Scientist: A phenylalanine on one helix of the target meets two loops of our nanobody. The target is an iron-sulfur cluster assembly accessory protein from Hyphomicrobiales, with this sequence: MNFTITPAAEKFVRLMLRADGGATSGFRLAVTPGGCSGLSADIAVLPAPSAGDAIVERNGVRFFLPAESRLLLDGVTIDFADTPAQTGLVFRDPKARSCSSHG

The starting nanobody, numbered sequentially rather than by an antibody scheme, is: DVQLVESGGGLVQPGGSLRLSCAASGFNFRTSFMGWFRQAPGKEREFIGAINVVIGRIYYADSEQGRFTISRDNSKNTLYLQMNSLRPEDTAVYYCAKNKGSVYRALDEENYGYWGQGTLVTVSS

Predicted starting complex, target first:
Amino acid sequence: MNFTITPAAEKFVRLMLRADGGATSGFRLAVTPGGCSGLSADIAVLPAPSAGDAIVERNGVRFFLPAESRLLLDGVTIDFADTPAQTGLVFRDPKARSCSSHG
Amino acid sequence: DVQLVESGGGLVQPGGSLRLSCAASGFNFRTSFMGWFRQAPGKEREFIGAINVVIGRIYYADSEQGRFTISRDNSKNTLYLQMNSLRPEDTAVYYCAKNKGSVYRALDEENYGYWGQGTLVTVSS
């Protein structure tokens, strides 16, 4: 899988690891489809990957990625929103579709 | 179990100040996203502001006019709301809230999974 993480998102992830992690910890990023709202994520700092996770490093940050997340993150940019409307990780997915043909 | 307990509400004269506290337990405060809301009689609950405790970033509602300041004390697992220059229209029940799971979004109430019971602030002569 091939994803990009912006500096702002990386800073957030590094702060999470600093606040809750140890030497072997990684940032678990469990991404699921969010329907019309795009991708959603469940995030956690864990001391080790869960069964089935891949360990992926980007810019020295250790990620633990479940199989579905590895598929969904392909081509995605992980960014960080910093507004009252949205503050946290956001996923810019060029494959995402709006809800336009829903019956 | 997650618990949020607001305190510091009471009766105050217009132009006065109050500091509200939200004592938190049952979760890692340092990786949380927390918010302050209020609900005046007969109105919808209104977002005041929030803090991403992870990065120390504070967000205020667009309607905020600089009278309210959010802060926290990580060593006491406590969130604060300093309210200055209070007006009668600030009369409301004030709530603190904590994000659901991994949701770090400020404005929508549905993104907060845990709420305190609230503390009443009355601004009157």

How do they fit together?

Colleague: All structures and binding changes here are computed predictions, not measurements. That phenylalanine, target Phe12, forms a hydrophobic patch with Leu15, Met16 and Phe80, covered by Val54 and Ile55 of the binder's CDR2. CDR1 reaches target Met16 and Asp20. CDR2 and CDR3 share the target loop from Asp82 to Thr87, and CDR3 also meets a strand at target Asp42 and Ile43.

Scientist: What is the expected outcome of R57Y, Y59N and Y104K?

Colleague: Binding is likely much weaker than at the start. Binder Arg57 originally forms a salt bridge with target Asp82, binder Tyr59 hydrogen-bonds to that aspartate, and binder Tyr104 rests against target Phe12. The variant has no reliable pose, but removing the bridge and putting a charge near a hydrophobic patch could both hurt.

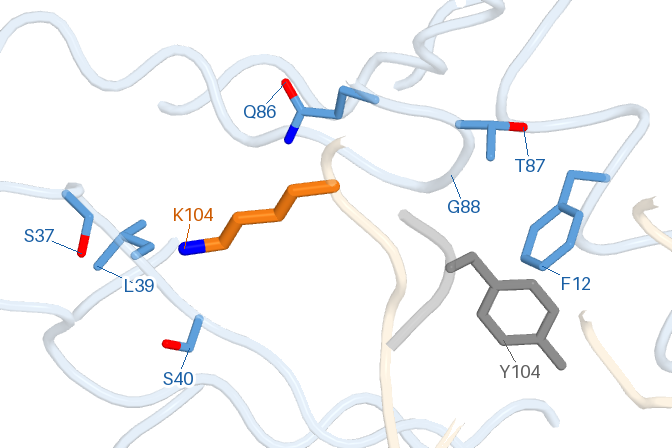
Y104K overlaid on the earlier pose near target Phe12 and Thr87, with the old side chain gray, the new one orange and target residues blue. Each close-up shows one of several predicted models, with close polar atoms joined by dashes; only those that persist from model to model count as bonds in the text.

Scientist: Can I order T31L, N52L and A106S without losing binding?

Colleague: No, binding likely drops. In the starting binder, Thr31 touches target Met16, Ala106 touches target Pro84, and Asn52 grazes target Phe12, Phe80 and Thr87. The new residues cannot be placed with confidence, so the cause stays open.

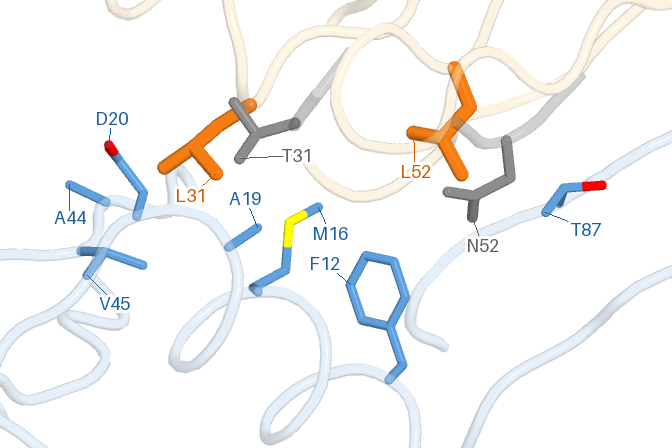
T31L and N52L, with target Phe12, Met16 and Thr87.

Scientist: Are F33A, S102V and L107T harmful or helpful together?

Colleague: Harmful, by prediction. Binder Phe33 and Leu107 originally lean on target Thr87 and Pro84, while binder Ser102 hydrogen-bonds to the backbone of target Ile43. With the new pose uncertain, no single replacement takes the blame.

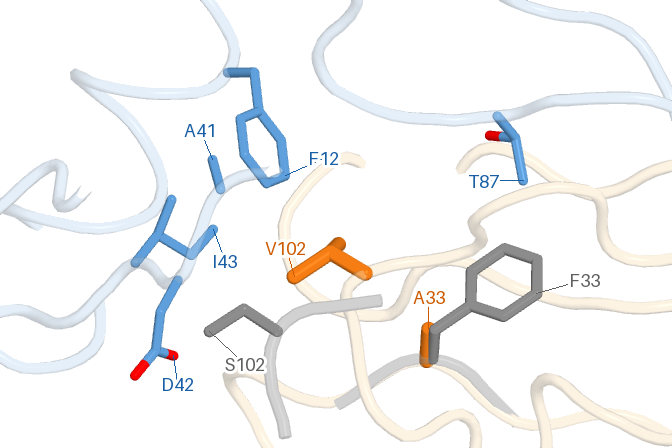
S102V and F33A overlaid on the earlier pose, with target Asp42, Ile43 and Thr87.

Scientist: Does the variant with F33T and I55Y gain or lose affinity?

Colleague: It loses predicted affinity. Besides altering binder Phe33 next to target Thr87, it replaces binder Ile55, which nestles among target Phe12, Leu15 and Phe80. Tyrosine may be too bulky or polar there, though no dependable pose confirms it.

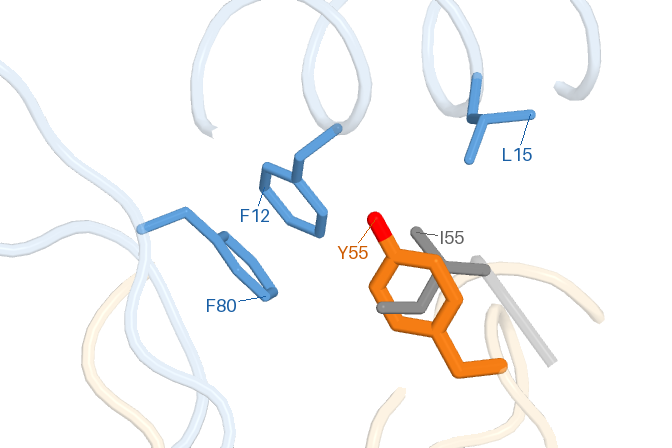
I55Y beside target Phe12, Leu15 and Phe80.

Scientist: What should I expect from N52V, I55F and S102K?

Colleague: Binding is likely impaired severely, and the arrangement is unresolved. Again a ring replaces binder Ile55 at the hydrophobic patch, while a long lysine replaces the small serine beside target Ile43. Crowding at either place is plausible.

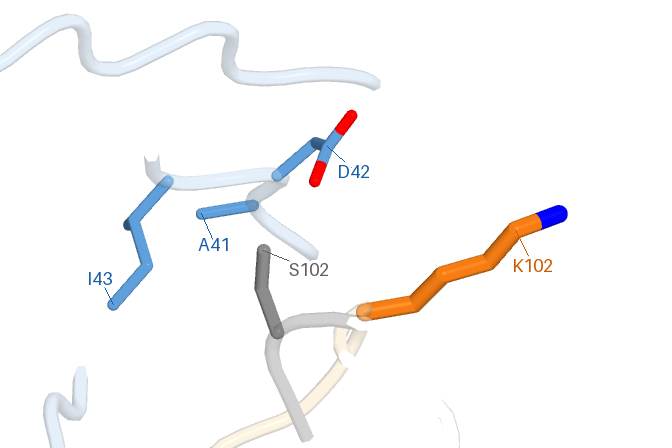
S102K overlaid on the earlier pose, with target Ala41, Asp42 and Ile43.

Scientist: Would V53L, S102V and N111E be safe to order?

Colleague: No, expect weaker binding. Binder Val53 and Asn111 have no consistent target contact, so only Ser102 is directly engaged. The other two could still influence loop shape, and without a trustworthy pose the contacts don't explain the loss.

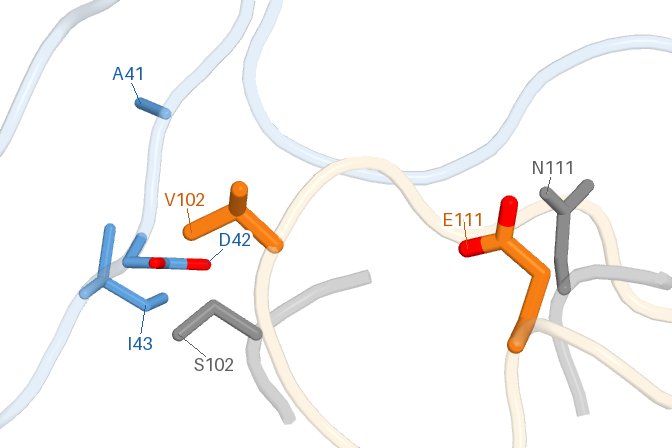
S102V and N111E, with target Ala41, Asp42 and Ile43.

Scientist: Do F33A and L107T help or harm on their own?

Colleague: They are predicted to harm the complex, even without S102V. The pose is uncertain, but both remove hydrophobic surface that lay against the target loop at Pro84 and Thr87, which may be the cost.

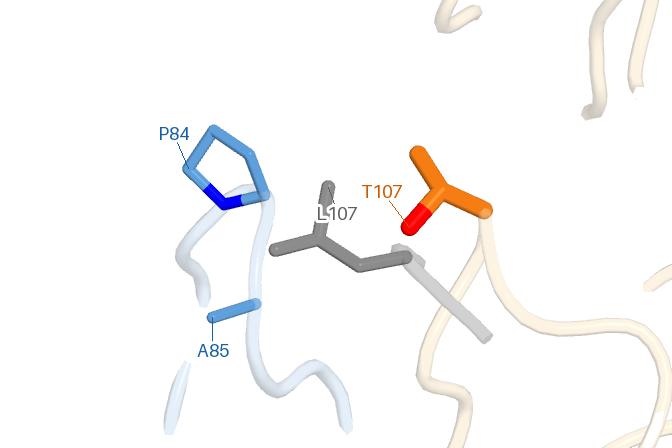
L107T near target Pro84 and Ala85.

Scientist: Which way does affinity move with Y59A and L107I?

Colleague: Predicted affinity falls. Binder Tyr59 spans target Asp82, Thr83, Pro84 and Thr87, and binder Leu107 also touches that proline. Alanine offers neither the broad ring nor its hydroxyl, a plausible cause, although the replacements come together and give no clear pose.

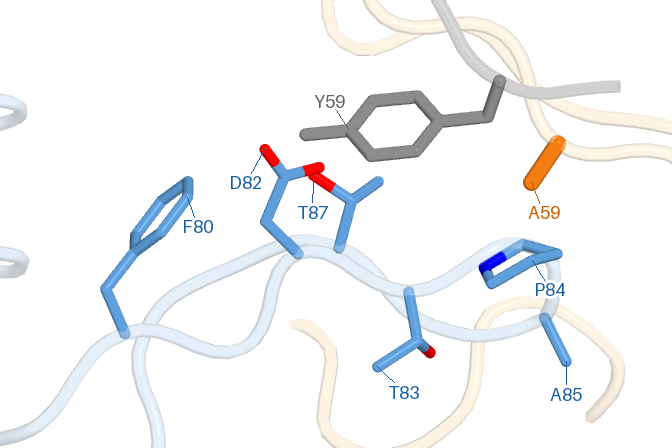
Y59A beside target Asp82, Thr83, Pro84 and Thr87.

Scientist: How do V54D and Y104W compare with the best design so far?

Colleague: Binding is likely far weaker, so the starting design still leads. Binder Val54 sits on target Phe12, Leu15 and Met16, where burying a carboxylate should be costly. Tryptophan might also disturb the backbone hydrogen bond from binder position 104 to target Thr87. Neither idea has a firm pose behind it.

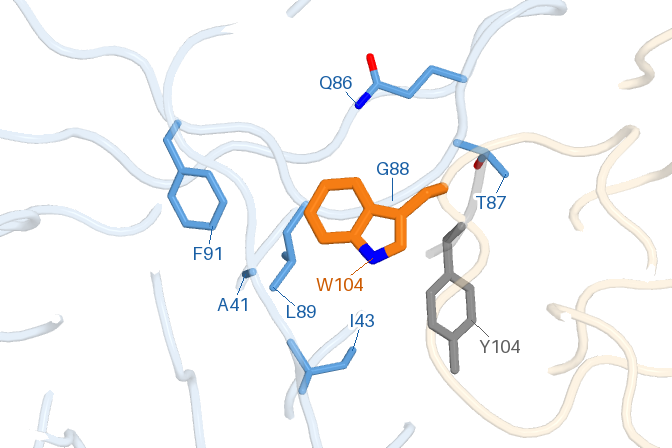
Y104W, with target Gln86, Thr87, Leu89 and Phe91.

Scientist: Can I order G101R, V103P and Y104F without sacrificing binding?

Colleague: Yes, binding is predicted to improve, and all three carry forward. Binder positions 101 and 103 previously make no lasting contact. Now Arg101 forms a salt bridge with target Asp42 and hydrogen-bonds to target Thr32 and Ser40, while Pro103 fits against target Ser40, Gln86, Leu89, Val90 and Phe91. Binder Phe104 leaves target Phe12 but keeps the backbone bond to Thr87. Engaging two idle positions probably explains the gain, though their shares are unknown.

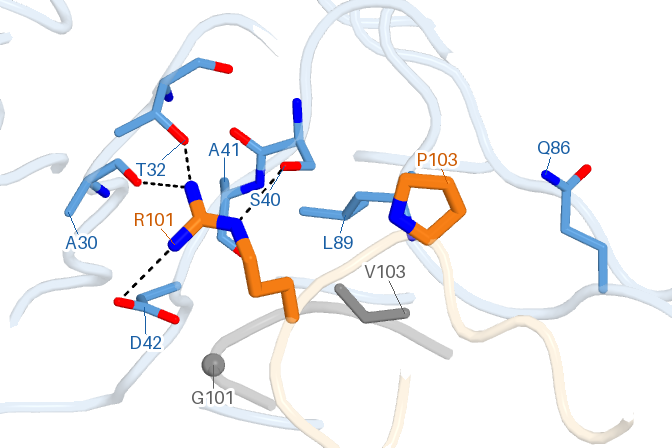
V103P and G101R, with the old binder overlaid on the new pose near target Thr32, Ser40, Asp42 and Leu89.

Scientist: Is K100Y with R105L helpful or harmful?

Colleague: Harmful, in the predictions. Binder Tyr100 lies against target Asp42 and binder Leu105 against target Gln86, both closer contacts than before, so packing doesn't explain it. Losing two positive charges, one near that aspartate, might.

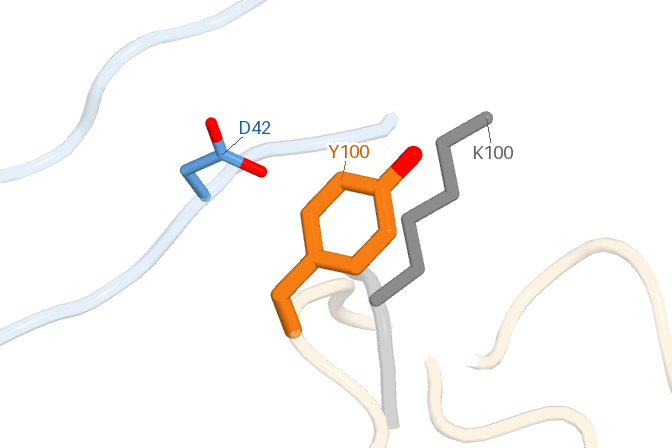
K100Y beside target Asp42.

Scientist: Do I55L and R57F gain or lose affinity?

Colleague: They lose a great deal of predicted affinity. Binder Leu55 keeps target Phe80 but trades Phe12 for Asp82, and binder Phe57 only brushes the aspartate that arginine paired with. Binder Val54 also loses target Phe12. The variant seems to weaken a hydrophobic anchor and a charge pair at once.

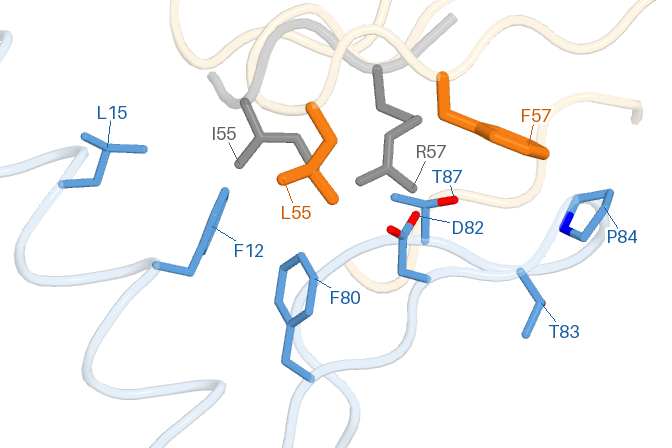
I55L and R57F, with target Phe12, Phe80 and Asp82.

Scientist: What is the forecast for V54F and Y59F?

Colleague: Binding is likely impaired. Binder Phe54 reaches target Leu15 and Phe80 but leaves Met16, and binder Ile55 loses target Phe12, perhaps displaced by the ring. Lacking a hydroxyl, binder Phe59 drops the hydrogen bond that tyrosine makes to target Thr87 in the best design so far. Binder Asn28 also loses its bond to target Asp20, and added CDR1 packing apparently fails to compensate.

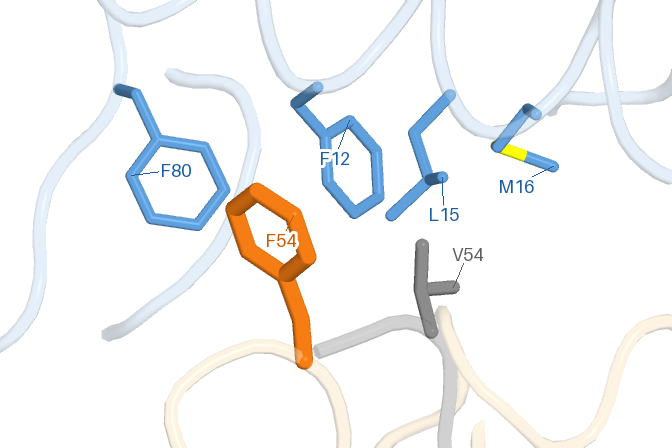
V54F among target Phe12, Leu15, Met16 and Phe80.

Scientist: Could I order S102V and A106P and keep binding?

Colleague: Yes, predicted binding improves greatly, and both carry forward. Binder Val102 gives up serine's hydrogen bond to the backbone of target Leu89, keeps the backbone pairing with target Ala41, and settles against target Ala41, Ile43 and Phe91. Binder Pro106 rests on target Pro84 and Thr87, whereas alanine merely skimmed Ala85. S102V also appears in two losing variants, so it may need the remodelled CDR3, or its companions may decide each result.

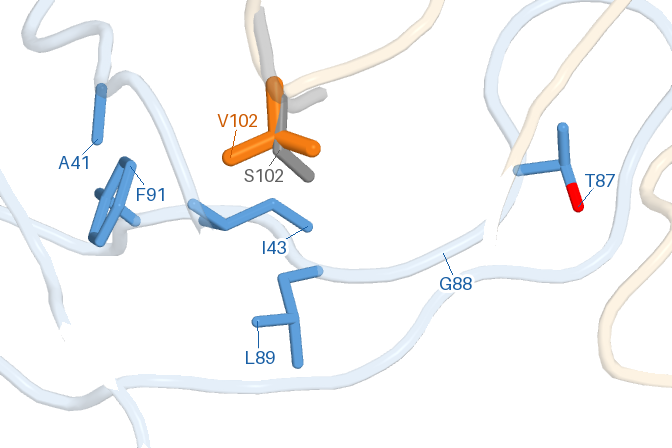
S102V among target Ala41, Ile43, Leu89 and Phe91.

Scientist: Would R101F and F104M harm or help the complex?

Colleague: They are expected to harm it. Binder Met104 preserves the contacts with target Thr87. Binder Phe101 still touches target Ser40 and Ala41, but loses the salt bridge to Asp42 and the hydrogen bonds to Thr32 and Ser40. That polar network looks like the more important loss.

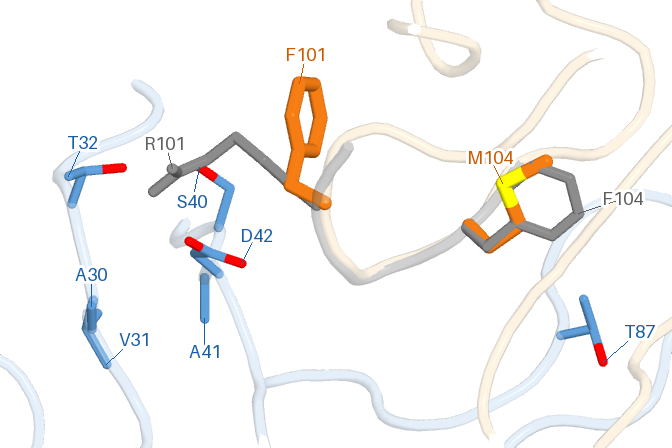
R101F and F104M, with target Thr32, Ser40, Asp42 and Thr87.

Scientist: Is affinity gained or lost with R105S and P106L?

Colleague: Lost, by a large predicted margin. Binder position 105 stays peripheral. Binder Leu106 adds a backbone hydrogen bond to target Pro84 but leaves Thr87, and CDR2 loses contacts with target Phe12, Thr83 and Thr87. Proline's rigidity may help seat both binder loops, although arginine's charge could matter too.

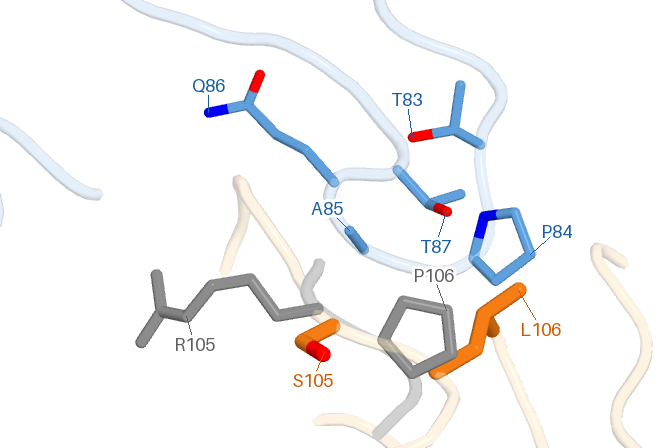
P106L and R105S along target Thr83 to Thr87.

Scientist: What outcome is expected for R30S, T31D and L107I?

Colleague: Binding is likely weaker. Binder Asp31 still touches target Met16 but brings a negative charge close to target Asp20, suggesting repulsion. Binder Ser30 and Ile107 lose faint contacts with target Ala19 and Pro84, respectively, and binder Pro106 loses its packing against the target loop.

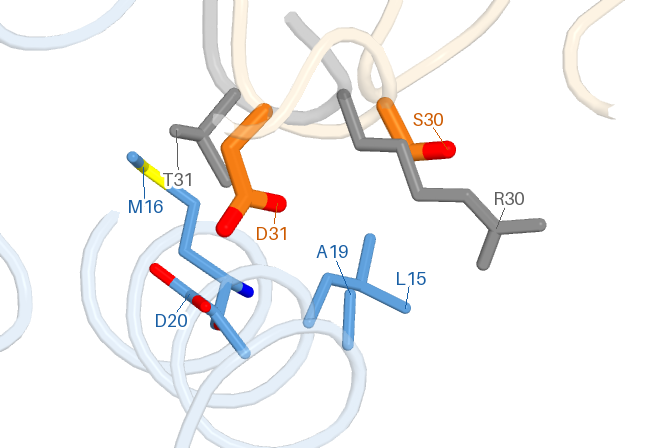
T31D and R30S near target Met16, Ala19 and Asp20.

Scientist: Can I order N28S and F33V without worrying about binding?

Colleague: Yes, binding is expected to improve, and both are kept. Binder Ser28 retains the hydrogen bond to target Asp20, and binder Thr31 adds another. Binder Val33 keeps target Thr87 while releasing Phe12 and Gly88, and binder Val54 gains target Leu15. The smaller side chains may let the binder settle better against the helix, but neither replacement is isolated.

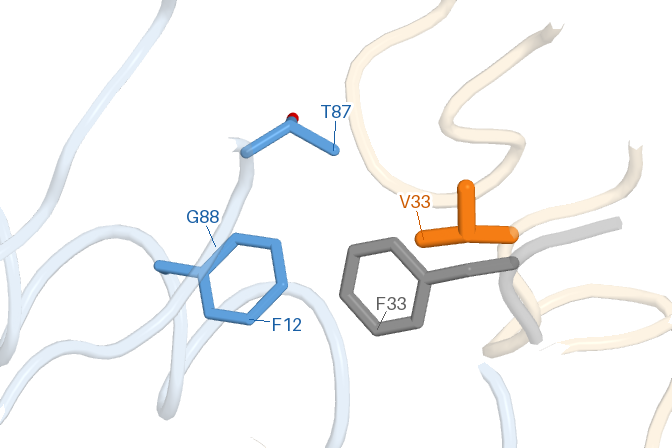
F33V near target Phe12, Thr87 and Gly88.

Scientist: Which design is best overall?

Colleague: The one carrying N28S, F33V, G101R, S102V, V103P, Y104F and A106P. It has a confidently modelled interface and is predicted to bind far better than the start. Its sequence is: DVQLVESGGGLVQPGGSLRLSCAASGFSFRTSVMGWFRQAPGKEREFIGAINVVIGRIYYADSEQGRFTISRDNSKNTLYLQMNSLRPEDTAVYYCAKNKRVPFRPLDEENYGYWGQGTLVTVSS

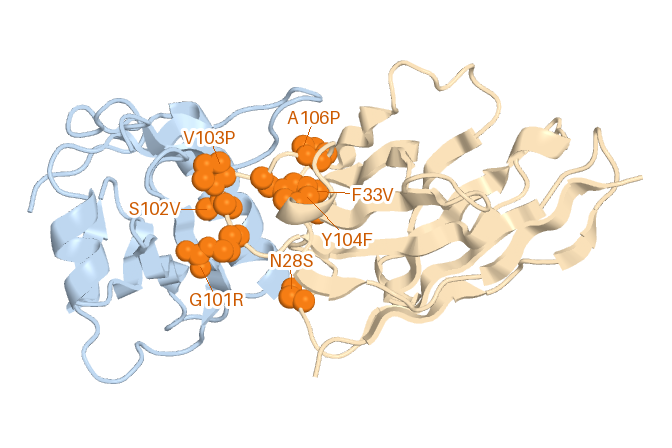
The whole final complex, with the target pale blue, the binder pale orange and side chains that differ from the start as orange spheres.

Scientist: So what does this target want from a binder?

Colleague: The predictions favor compact, branched hydrophobic residues, binder Val54 and Ile55, over the patch around target Phe12. They favor arginines at binder positions 57 and 101 to pair with target Asp82 and Asp42, and small neutral hydrogen-bonding residues at binder positions 28 and 31 for target Asp20.

In CDR3, they favor Val102 and Pro103 against the nonpolar surface around target Phe91, with binder positions 102 and 104 making backbone bonds to target Ala41 and Thr87. The target loop around Pro84 and Thr87 suits binder Tyr59 with its hydroxyl, a rigid Pro106 and a modestly sized Val33.

They disfavor rings or a negative charge in place of the branched pair in CDR2, an acid beside target Asp20, and removal of either salt bridge. Since every variant combines replacements, these preferences are better supported as combinations than as rules for single residues.